A nanobody against a KTSC domain-containing protein

The starting design is a nanobody that lies across several strands of a KTSC domain-containing protein from Candidatus Berkelbacteria, touching it with all three CDR loops. Residues are numbered sequentially along each chain, without an antibody numbering scheme. The structures and binding effects described here all come from computational prediction, and none has been measured in a laboratory.

Target sequence: MEETKQEVGERIRVLASFAPHKILIHFFNWRNRNYRVDTANLFHIEKSNNRSFYHFAVSAAGNDYQIVFNPTTLEWYLRDIVNR

Starting nanobody: QVQLQESGGGLVAAGGSLRLSCAASGNIFGIQTMGWYRQAPGKERELVASITRNGYTDYADSVKGRFTISRDNAKNTVYLAMASLKPEDTAVYYCAAQKAERVNGQMVISLGYDYWGQGTQVTVSS

Predicted structure:
């Protein structure tokens, strides 16, 4: 299977809406380009001491991305890109 | 409104294999990520493996290379193939599922798992 995975680890800006226990991820901006999110899945909640990180698998423009949310700091990171 | 039913647990010798199944039924429209968690006596429940609707997987470090998660979206069933089993894999294994809905064409997803199964016991003897 010809998937490629690119590690990134860069902070990104994300437009998201929150409701009780729910999230809608609209766009993320990476290197000055906006990516409209087509699908999203929360697949992992990483916990360490006083912190949680939410890992989402999102699709945009034909690729899959792993983005990470820190609800304590409201920071988002692009972790990986998976090209198909 | 969503029921998760695990099957395939049992007693197995160390080094052996088992295959767990979890079928979702009821109002299953919108089921997204499904996963397996386990809880051994005296321990906290921990993630074993998860799989998104489009097939993206995640594994706990302790099971990488030995366990494989897969799903059949048409049947809304998730599977956990467990190989090279060790006594420390002994636990009750729980299936879990997240549900999403569309609002104006966009997916609103849960920040957690909405549904849990009753659990199935896996016991690995030395």
């Amino acid at each position: 299977m010809e998937e490629t995975k690119q590690e990134v680890g860069e902070r990104i800006r994300v437009l998201a809406s929150f409701a009780p226990h729910k999230i809608l991820i609209h766009f993320f901006n990476w290197r000055n380009r906006n990516y409209r999110v087509d699908t999203a899945n929360l697949f992992h909640i990483e916990k360490s001491n006083n912190r949680s990180f939410y890992h989402f698998a999102v699709s945009a423009a034909g690729n899959d991305y792993q983005i990470v949310f820190n609800p304590t700091t409201l920071e988002w990171y692009l972790r990986d890109i998976v090209n198909r | 409104q969503v029921q998760l039913q695990e099957s395939g647990g049992g007693l197995v010798a160390a080094g052996g294999s088992l295959r767990l199944s979890c079928a979702a039924s009821g109002n299953i429209f919108g089921i997204q990520t499904m996963g397996w968690y386990r809880q051994a006596p005296g321990k906290e429940r921990e993630l074993v493996a998860s799989i998104t609707r489009n097939g993206y997987t995640d594994y706990a470090d302790s099971v990488k290379g030995r366990f494989t998660i897969s799903r059949d979206n048409a049947k809304n069933t998730v599977y956990l193939a467990m190989a090279s089993l060790k006594p420390e894999d002994t636990a009750v294994y729980y299936c879990a599922a997240q549900k999403a809905e569309r609002v104006n064409g966009q997916m609103v997803i849960s920040l957690g798992y909405d549904y849990w199964g009753q659990g199935t016991q896996v016991t690995v003897s030395s």

In CDR3, the binder's Ile109 and Leu111 form backbone-to-backbone hydrogen bonds with the target's Ile23 and His21. Ile109 also packs against target Ile23, Ala40, Asn41 and Phe56, while Leu111 lies against target His21, Lys22, Ile23, Tyr54 and Phe56. Nearby, the binder's Thr33 and Gln98 hydrogen-bond to the backbone of target Leu42, and its Ser50 to that of target Phe43. In CDR2, Tyr56 rests on target Ala57, and Asp58 meets target Phe43 and His44.

The first variant, Ile109Phe, is predicted to bind worse than the starting design. Isoleucine fills a mostly nonpolar site between the target's Ile23, Ala40 and Phe56, whereas the phenylalanine variant cannot be placed on the target with confidence. A rigid ring may be too bulky here, though there are no reliable new contacts to confirm that.

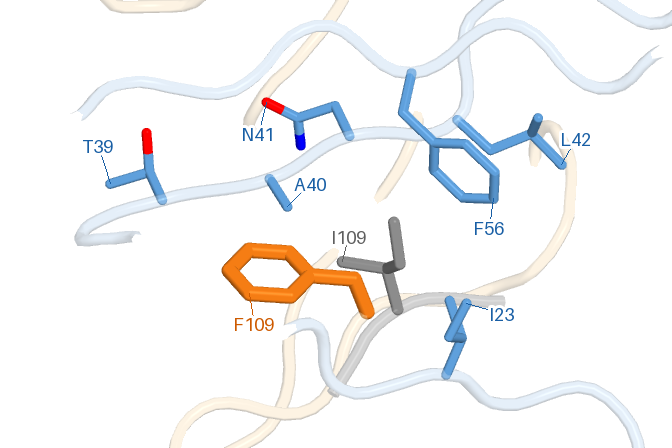
Ile109Phe beside target Ile23, Ala40, Asn41 and Phe56, with the old side chain in gray, the new one in orange and target residues in blue. Here and below, any dashes link polar atoms that lie close in one sampled model; the text follows the consensus of the predictions, so the two can differ.

Ile109Leu gives a predicted loss against the starting design. Again the binding position becomes uncertain. Leucine matches isoleucine in size and greasiness but branches one carbon farther from the backbone, which suggests that shape matters at this site as well as hydrophobicity.

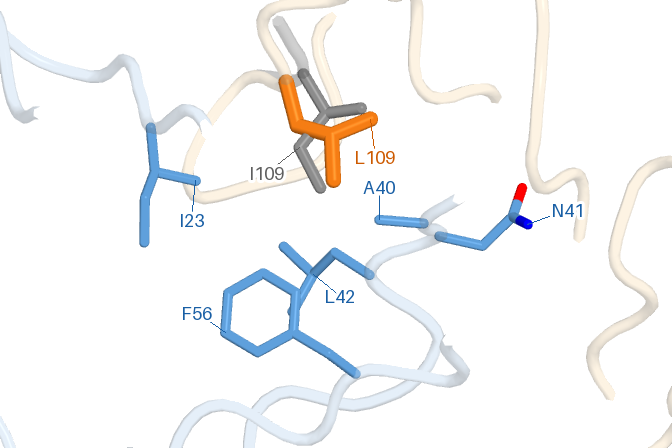
Ile109Leu among target Ile23, Ala40, Asn41, Leu42 and Phe56.

Gln98Thr with Met107Tyr, both in CDR3, is predicted to bind worse than the start. The binder's Gln98 reaches the backbone of target Leu42, and its Met107 rests on target Thr39. Threonine may be too short to keep that hydrogen bond, but the variant has no dependable pose, and either edit could be responsible.

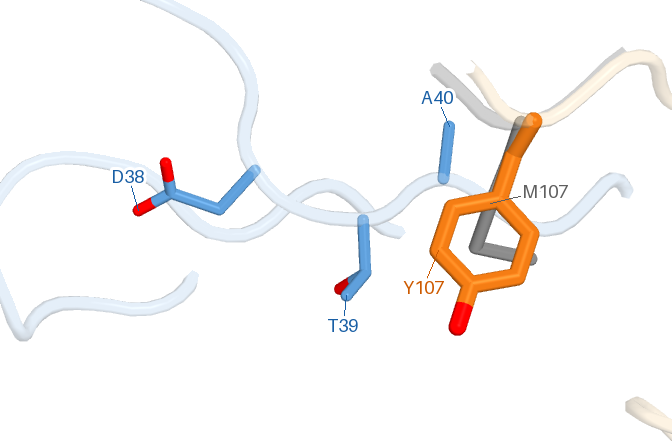
Met107Tyr near target Asp38, Thr39 and Ala40.

Combining Tyr56Ile, Ile109Val and Leu111Ser brings a predicted loss relative to the start. The edits remove the binder's ring from target Ala57 and shrink both CDR3 side chains that lie against target Ile23 and Phe56, making one of them polar. Reduced nonpolar packing is a plausible cause, although the modelled arrangement is too uncertain to show it. The starting design remains the running best.

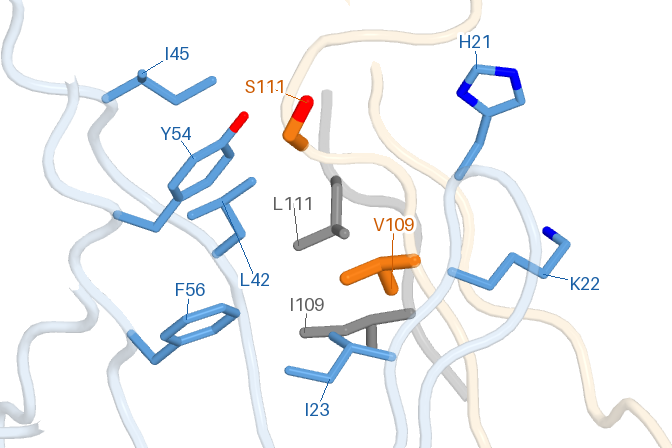
Ile109Val and Leu111Ser near target His21, Ile23, Tyr54 and Phe56, with the variant laid onto the earlier design's pose.

Asp58His, in CDR2, is predicted to bind better and becomes the running best. Like the aspartate, the histidine packs on target Phe43 and His44 and hydrogen-bonds to His44. Its largely neutral ring may suit these aromatic neighbors better than a carboxylate does. New hydrogen bonds also appear elsewhere, from the backbones of binder Thr33 and Arg53 to target Asn41, and from binder Asn54 to target Asp64.

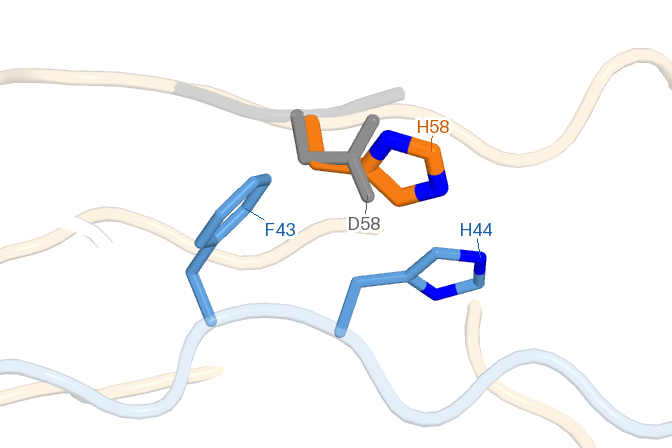
Asp58His against target Phe43 and His44.

Thr33His together with Met107Tyr produces a large predicted loss. In the running best, CDR1's Thr33 hydrogen-bonds to target Asn41 and the Leu42 backbone and packs on Leu42 and Phe43, while binder Met107 covers target Thr39 and Ala40. The variant finds no convincing placement. Histidine could crowd the close polar contacts of threonine, but Met107Tyr is shared with an earlier losing variant and may contribute.

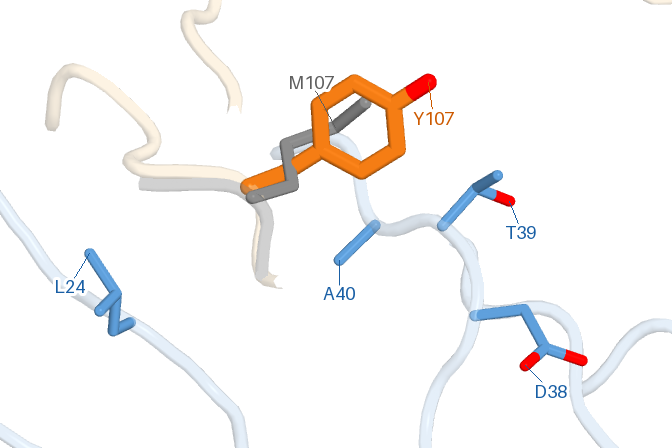
Met107Tyr near target Leu24, Asp38, Thr39 and Ala40.

Gly112Glu, in CDR3, is predicted to bind worse than the running best. The glycine only grazes target Leu42 and Ile45, and the glutamate only grazes Leu42. Elsewhere, binder Tyr56 gains contact with target Arg84, and binder Tyr113 a hydrogen bond to the target's Phe43 backbone. However, the hydrogen bonds from binder Arg53 and Asn54 disappear, as does Ile109's contact with target Leu42. The cost may come from this wider shift, since the glutamate itself touches so little.

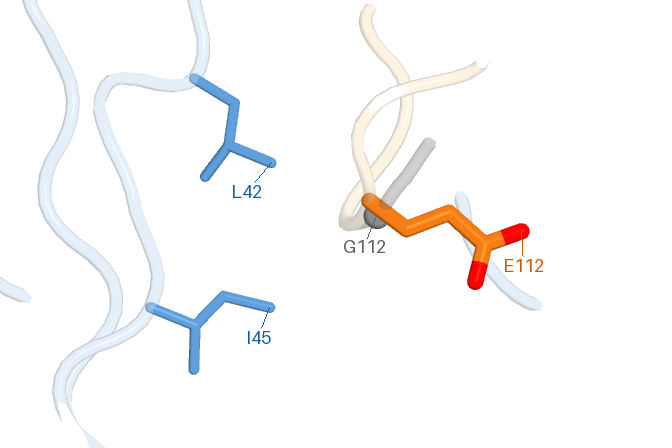
Gly112Glu beside target Leu42 and Ile45.

With Ile109Met, the nanobody is predicted to bind far worse. Methionine keeps the backbone bond to target Ile23 and most of the packing, but no longer reaches target Leu42. Binder Arg53, Asn54 and Gln98 also lose hydrogen bonds to the target. A flexible, unbranched chain probably braces the loop less well than isoleucine, so similar local contacts can hide a poorer fit overall.

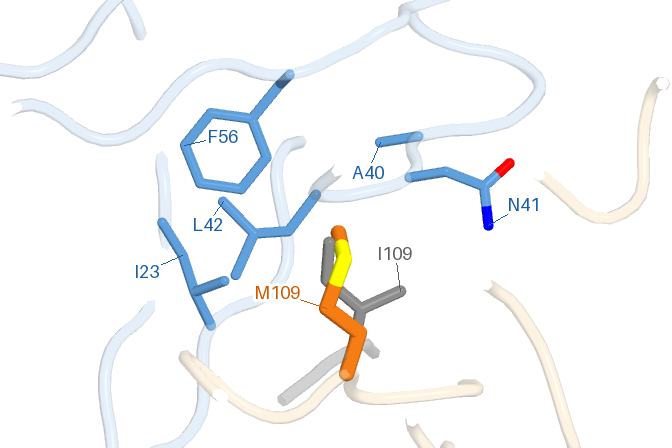
Ile109Met among target Ile23, Ala40, Asn41, Leu42 and Phe56.

Ser110Asn, Leu111Pro and Gly112Thr together give a large predicted loss. Beforehand, binder Ser110 hydrogen-bonds to target Lys22, and Leu111 packs into the site around target Phe18, Ile23, Tyr54 and Phe56; afterward, no pose can be trusted. Proline lacks a backbone NH and restricts the chain, so it could disrupt the pairing with target His21, though its effect cannot be separated from the other edits.

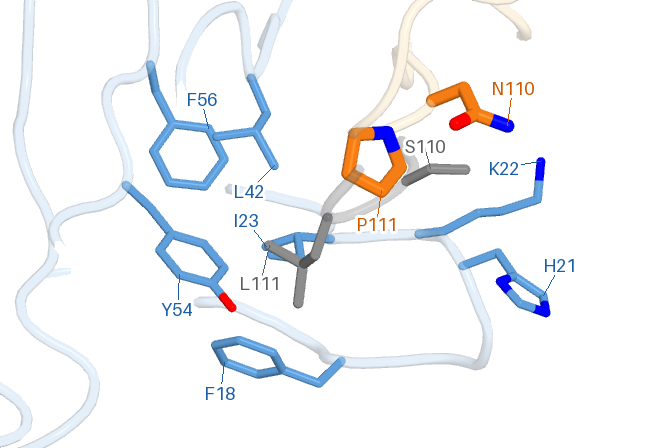
Leu111Pro and Ser110Asn near target Phe18, His21, Lys22, Ile23, Tyr54 and Phe56.

The pair Gly105Ala and Leu111Trp is predicted to bind much worse than the running best. Binder Gly105 only brushes target Arg36, whereas Leu111 is well surrounded, and the variant's position on the target is unresolved. Tryptophan may overfill the leucine's site, but replacing a glycine could also strain the loop.

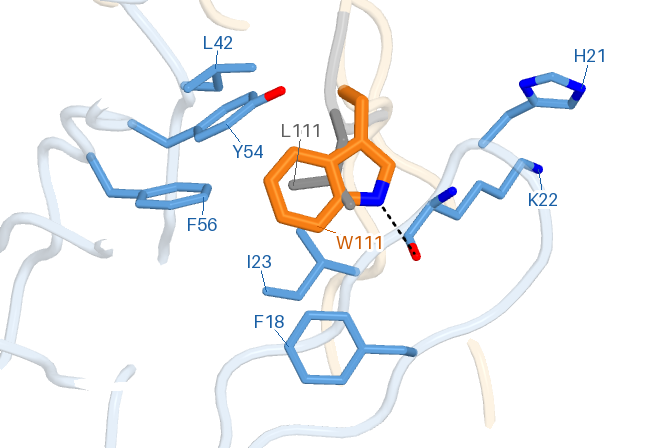
Leu111Trp among target Phe18, His21, Ile23, Tyr54 and Phe56.

Gln32Met, Met107Leu and Val108Tyr yield a predicted gain, and all three are carried forward. Binder position 32 stays on the fringe of target Ala40 and Asn41, and Leu107 gives up methionine's packing on target Thr39 and Ala40 for a faint touch on Leu24. Tyr108 keeps valine's contacts with target Lys22 and Leu24 and spreads over Ser17, Phe18, Ala19 and Ile23. Target Lys22 also gains a salt bridge with binder Asp114 and a hydrogen bond from the Lys99 backbone, while binder Thr33 and Asn54 lose their bonds to target Asn41 and Asp64. The broad ring is a plausible contributor, but the gain belongs to the set.

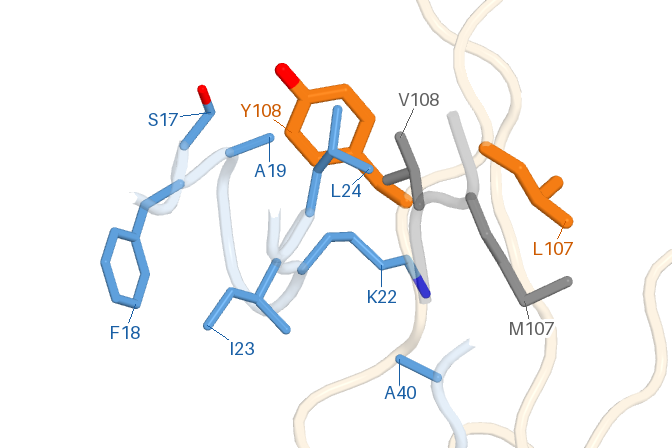
Val108Tyr and Met107Leu near target Ser17, Phe18, Ala19, Lys22, Ile23, Leu24 and Ala40.

Tyr56Phe is predicted to bind better still and becomes the running best. By now the binder's tyrosine packs on target Phe43 and Gln66 and hydrogen-bonds to Gln66. Phenylalanine gives up that bond, keeps the packing and adds target Ala57. The ring seems to settle better without its hydroxyl, a reminder that a hydrogen bond need not repay the cost of taking a polar group out of water.

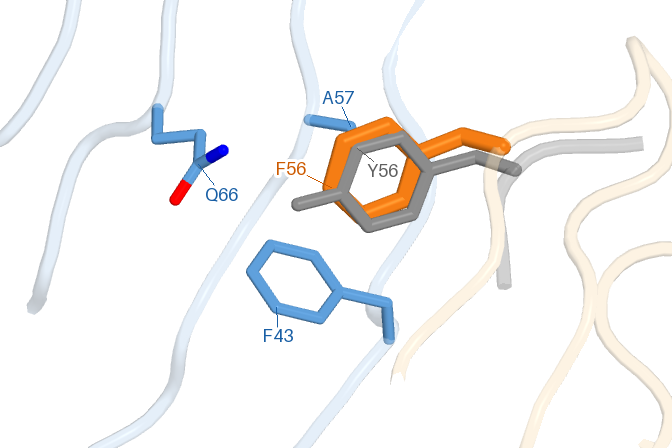
Tyr56Phe against target Phe43, Ala57 and Gln66.

A large predicted loss follows from Tyr108Ile, Ile109Tyr and Leu111Val. The edits shrink the binder side chain covering target Ala19 and Leu24, put a ring into the isoleucine's site, and shorten the side chain facing target Tyr54. No reliable complex emerges. Any of them could spoil the fit, and the result agrees with the earlier loss for a ring at 109.

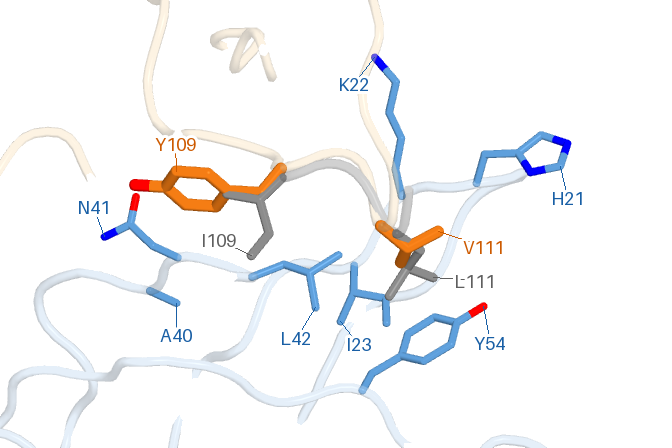
Leu111Val and Ile109Tyr near target His21, Ile23, Ala40, Asn41 and Tyr54.

The variant carrying Lys99Phe, Ile109Leu and Gly112Asp is predicted to bind far worse than the running best. Binder Phe99 makes no lasting contact, where lysine's backbone bonded to target Lys22. Leu109 keeps its backbone bond to target Ile23 but stops packing against it, and Asp112 stays peripheral. Binder Glu101 replaces Asp114 as the salt-bridge partner of target Lys22, while Gln98 loses its bond to target Leu42 and Leu111 its contact with target Phe18. Ile109Leu is a reasonable suspect because it also loses alone.

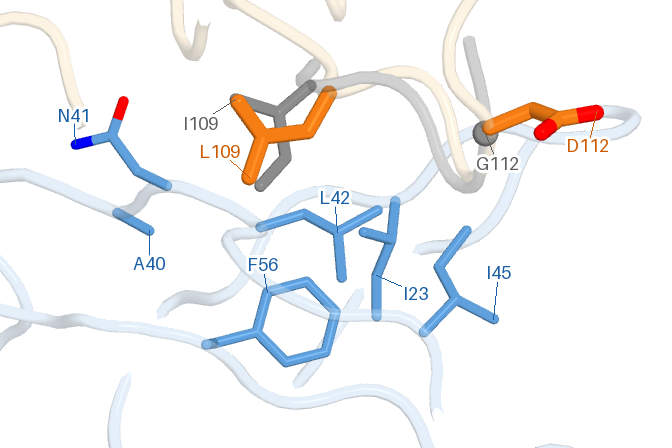
Ile109Leu and Gly112Asp near target Ile23, Ala40, Leu42, Ile45 and Phe56.

Gly112Glu paired with Tyr113Trp gives a predicted gain, and both edits join the running best. Binder Glu112 now packs on target His21, while Trp113 only skims target Phe43 and Ile45, little more than tyrosine did. These sparse contacts do not fully explain the gain. Since Gly112Glu alone loses in an earlier design, its effect appears to depend on the tryptophan, the edits adopted since, or both.

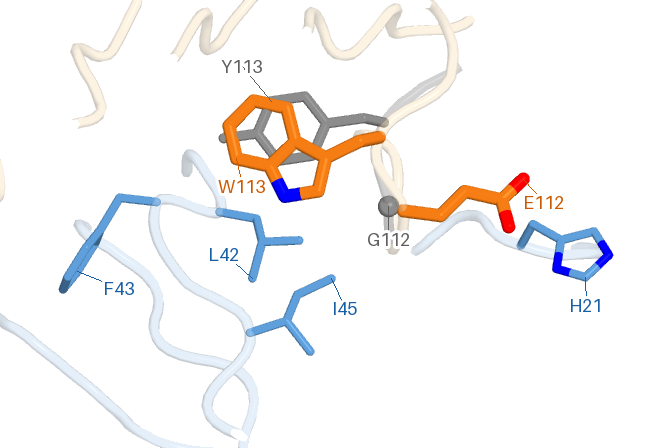
Gly112Glu and Tyr113Trp near target His21, Leu42, Phe43 and Ile45.

Tyr108Ile with Trp113Tyr is predicted to bind much worse than the running best. Binder Ile108 holds target Lys22 and Leu24 but leaves Ser17, Ala19 and Ile23, and position 113 stays marginal. Binder Met32 and Gln106 pick up contacts with target Asn41 and His26, but Gln98's packing on target Leu42, Leu111's contact with target Phe18 and Asp114's salt bridge are lost. This supports a large ring at 108, although removing the tryptophan may share the blame.

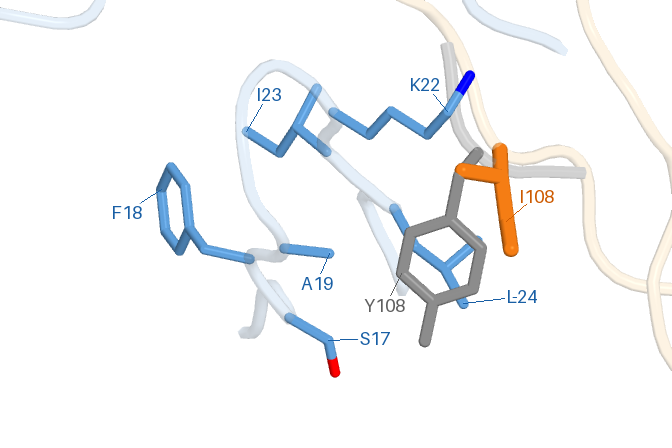
Tyr108Ile beside target Ser17, Phe18, Ala19, Lys22, Ile23 and Leu24.

The best design overall carries Gln32Met, Tyr56Phe, Asp58His, Met107Leu, Val108Tyr, Gly112Glu and Tyr113Trp. It is predicted to bind far better than the start, with a confidently modelled interface.

Final nanobody: QVQLQESGGGLVAAGGSLRLSCAASGNIFGIMTMGWYRQAPGKERELVASITRNGFTHYADSVKGRFTISRDNAKNTVYLAMASLKPEDTAVYYCAAQKAERVNGQLYISLEWDYWGQGTQVTVSS

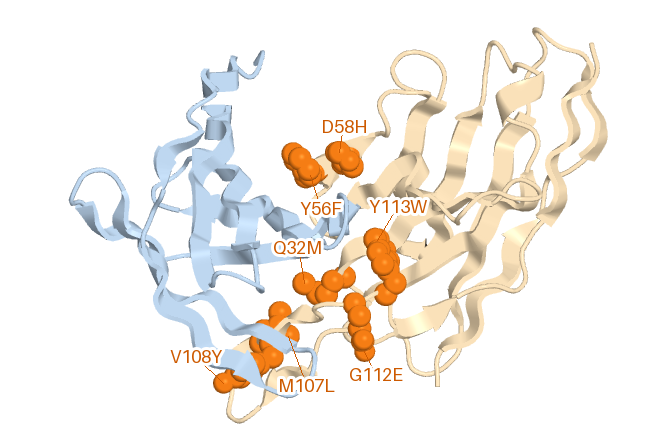
The final complex, with the target in pale blue, the binder in pale orange and side chains that differ from the start as orange spheres.

The predictions favor a binder whose CDR3 backbone pairs with target His21 and Ile23, with isoleucine at 109 and leucine at 111 filling the nonpolar surface around target Ile23, Tyr54 and Phe56. They also favor phenylalanine at binder 56 and histidine at 58 beside target Phe43, each supported by a single edit. Tyrosine at 108 across target Ala19 and Leu24, and glutamate at 112 with tryptophan at 113, are favored in combination. The best model keeps binder Thr33, Ser50 and Gln98 bonded to the backbone of target Leu42 and Phe43, and Asp114 paired with target Lys22. The clearest thing to avoid is replacing Ile109, even with leucine or methionine. Substitutions at 111, a smaller side chain at 108 and tyrosine at 107 also accompany predicted losses, though always alongside other edits.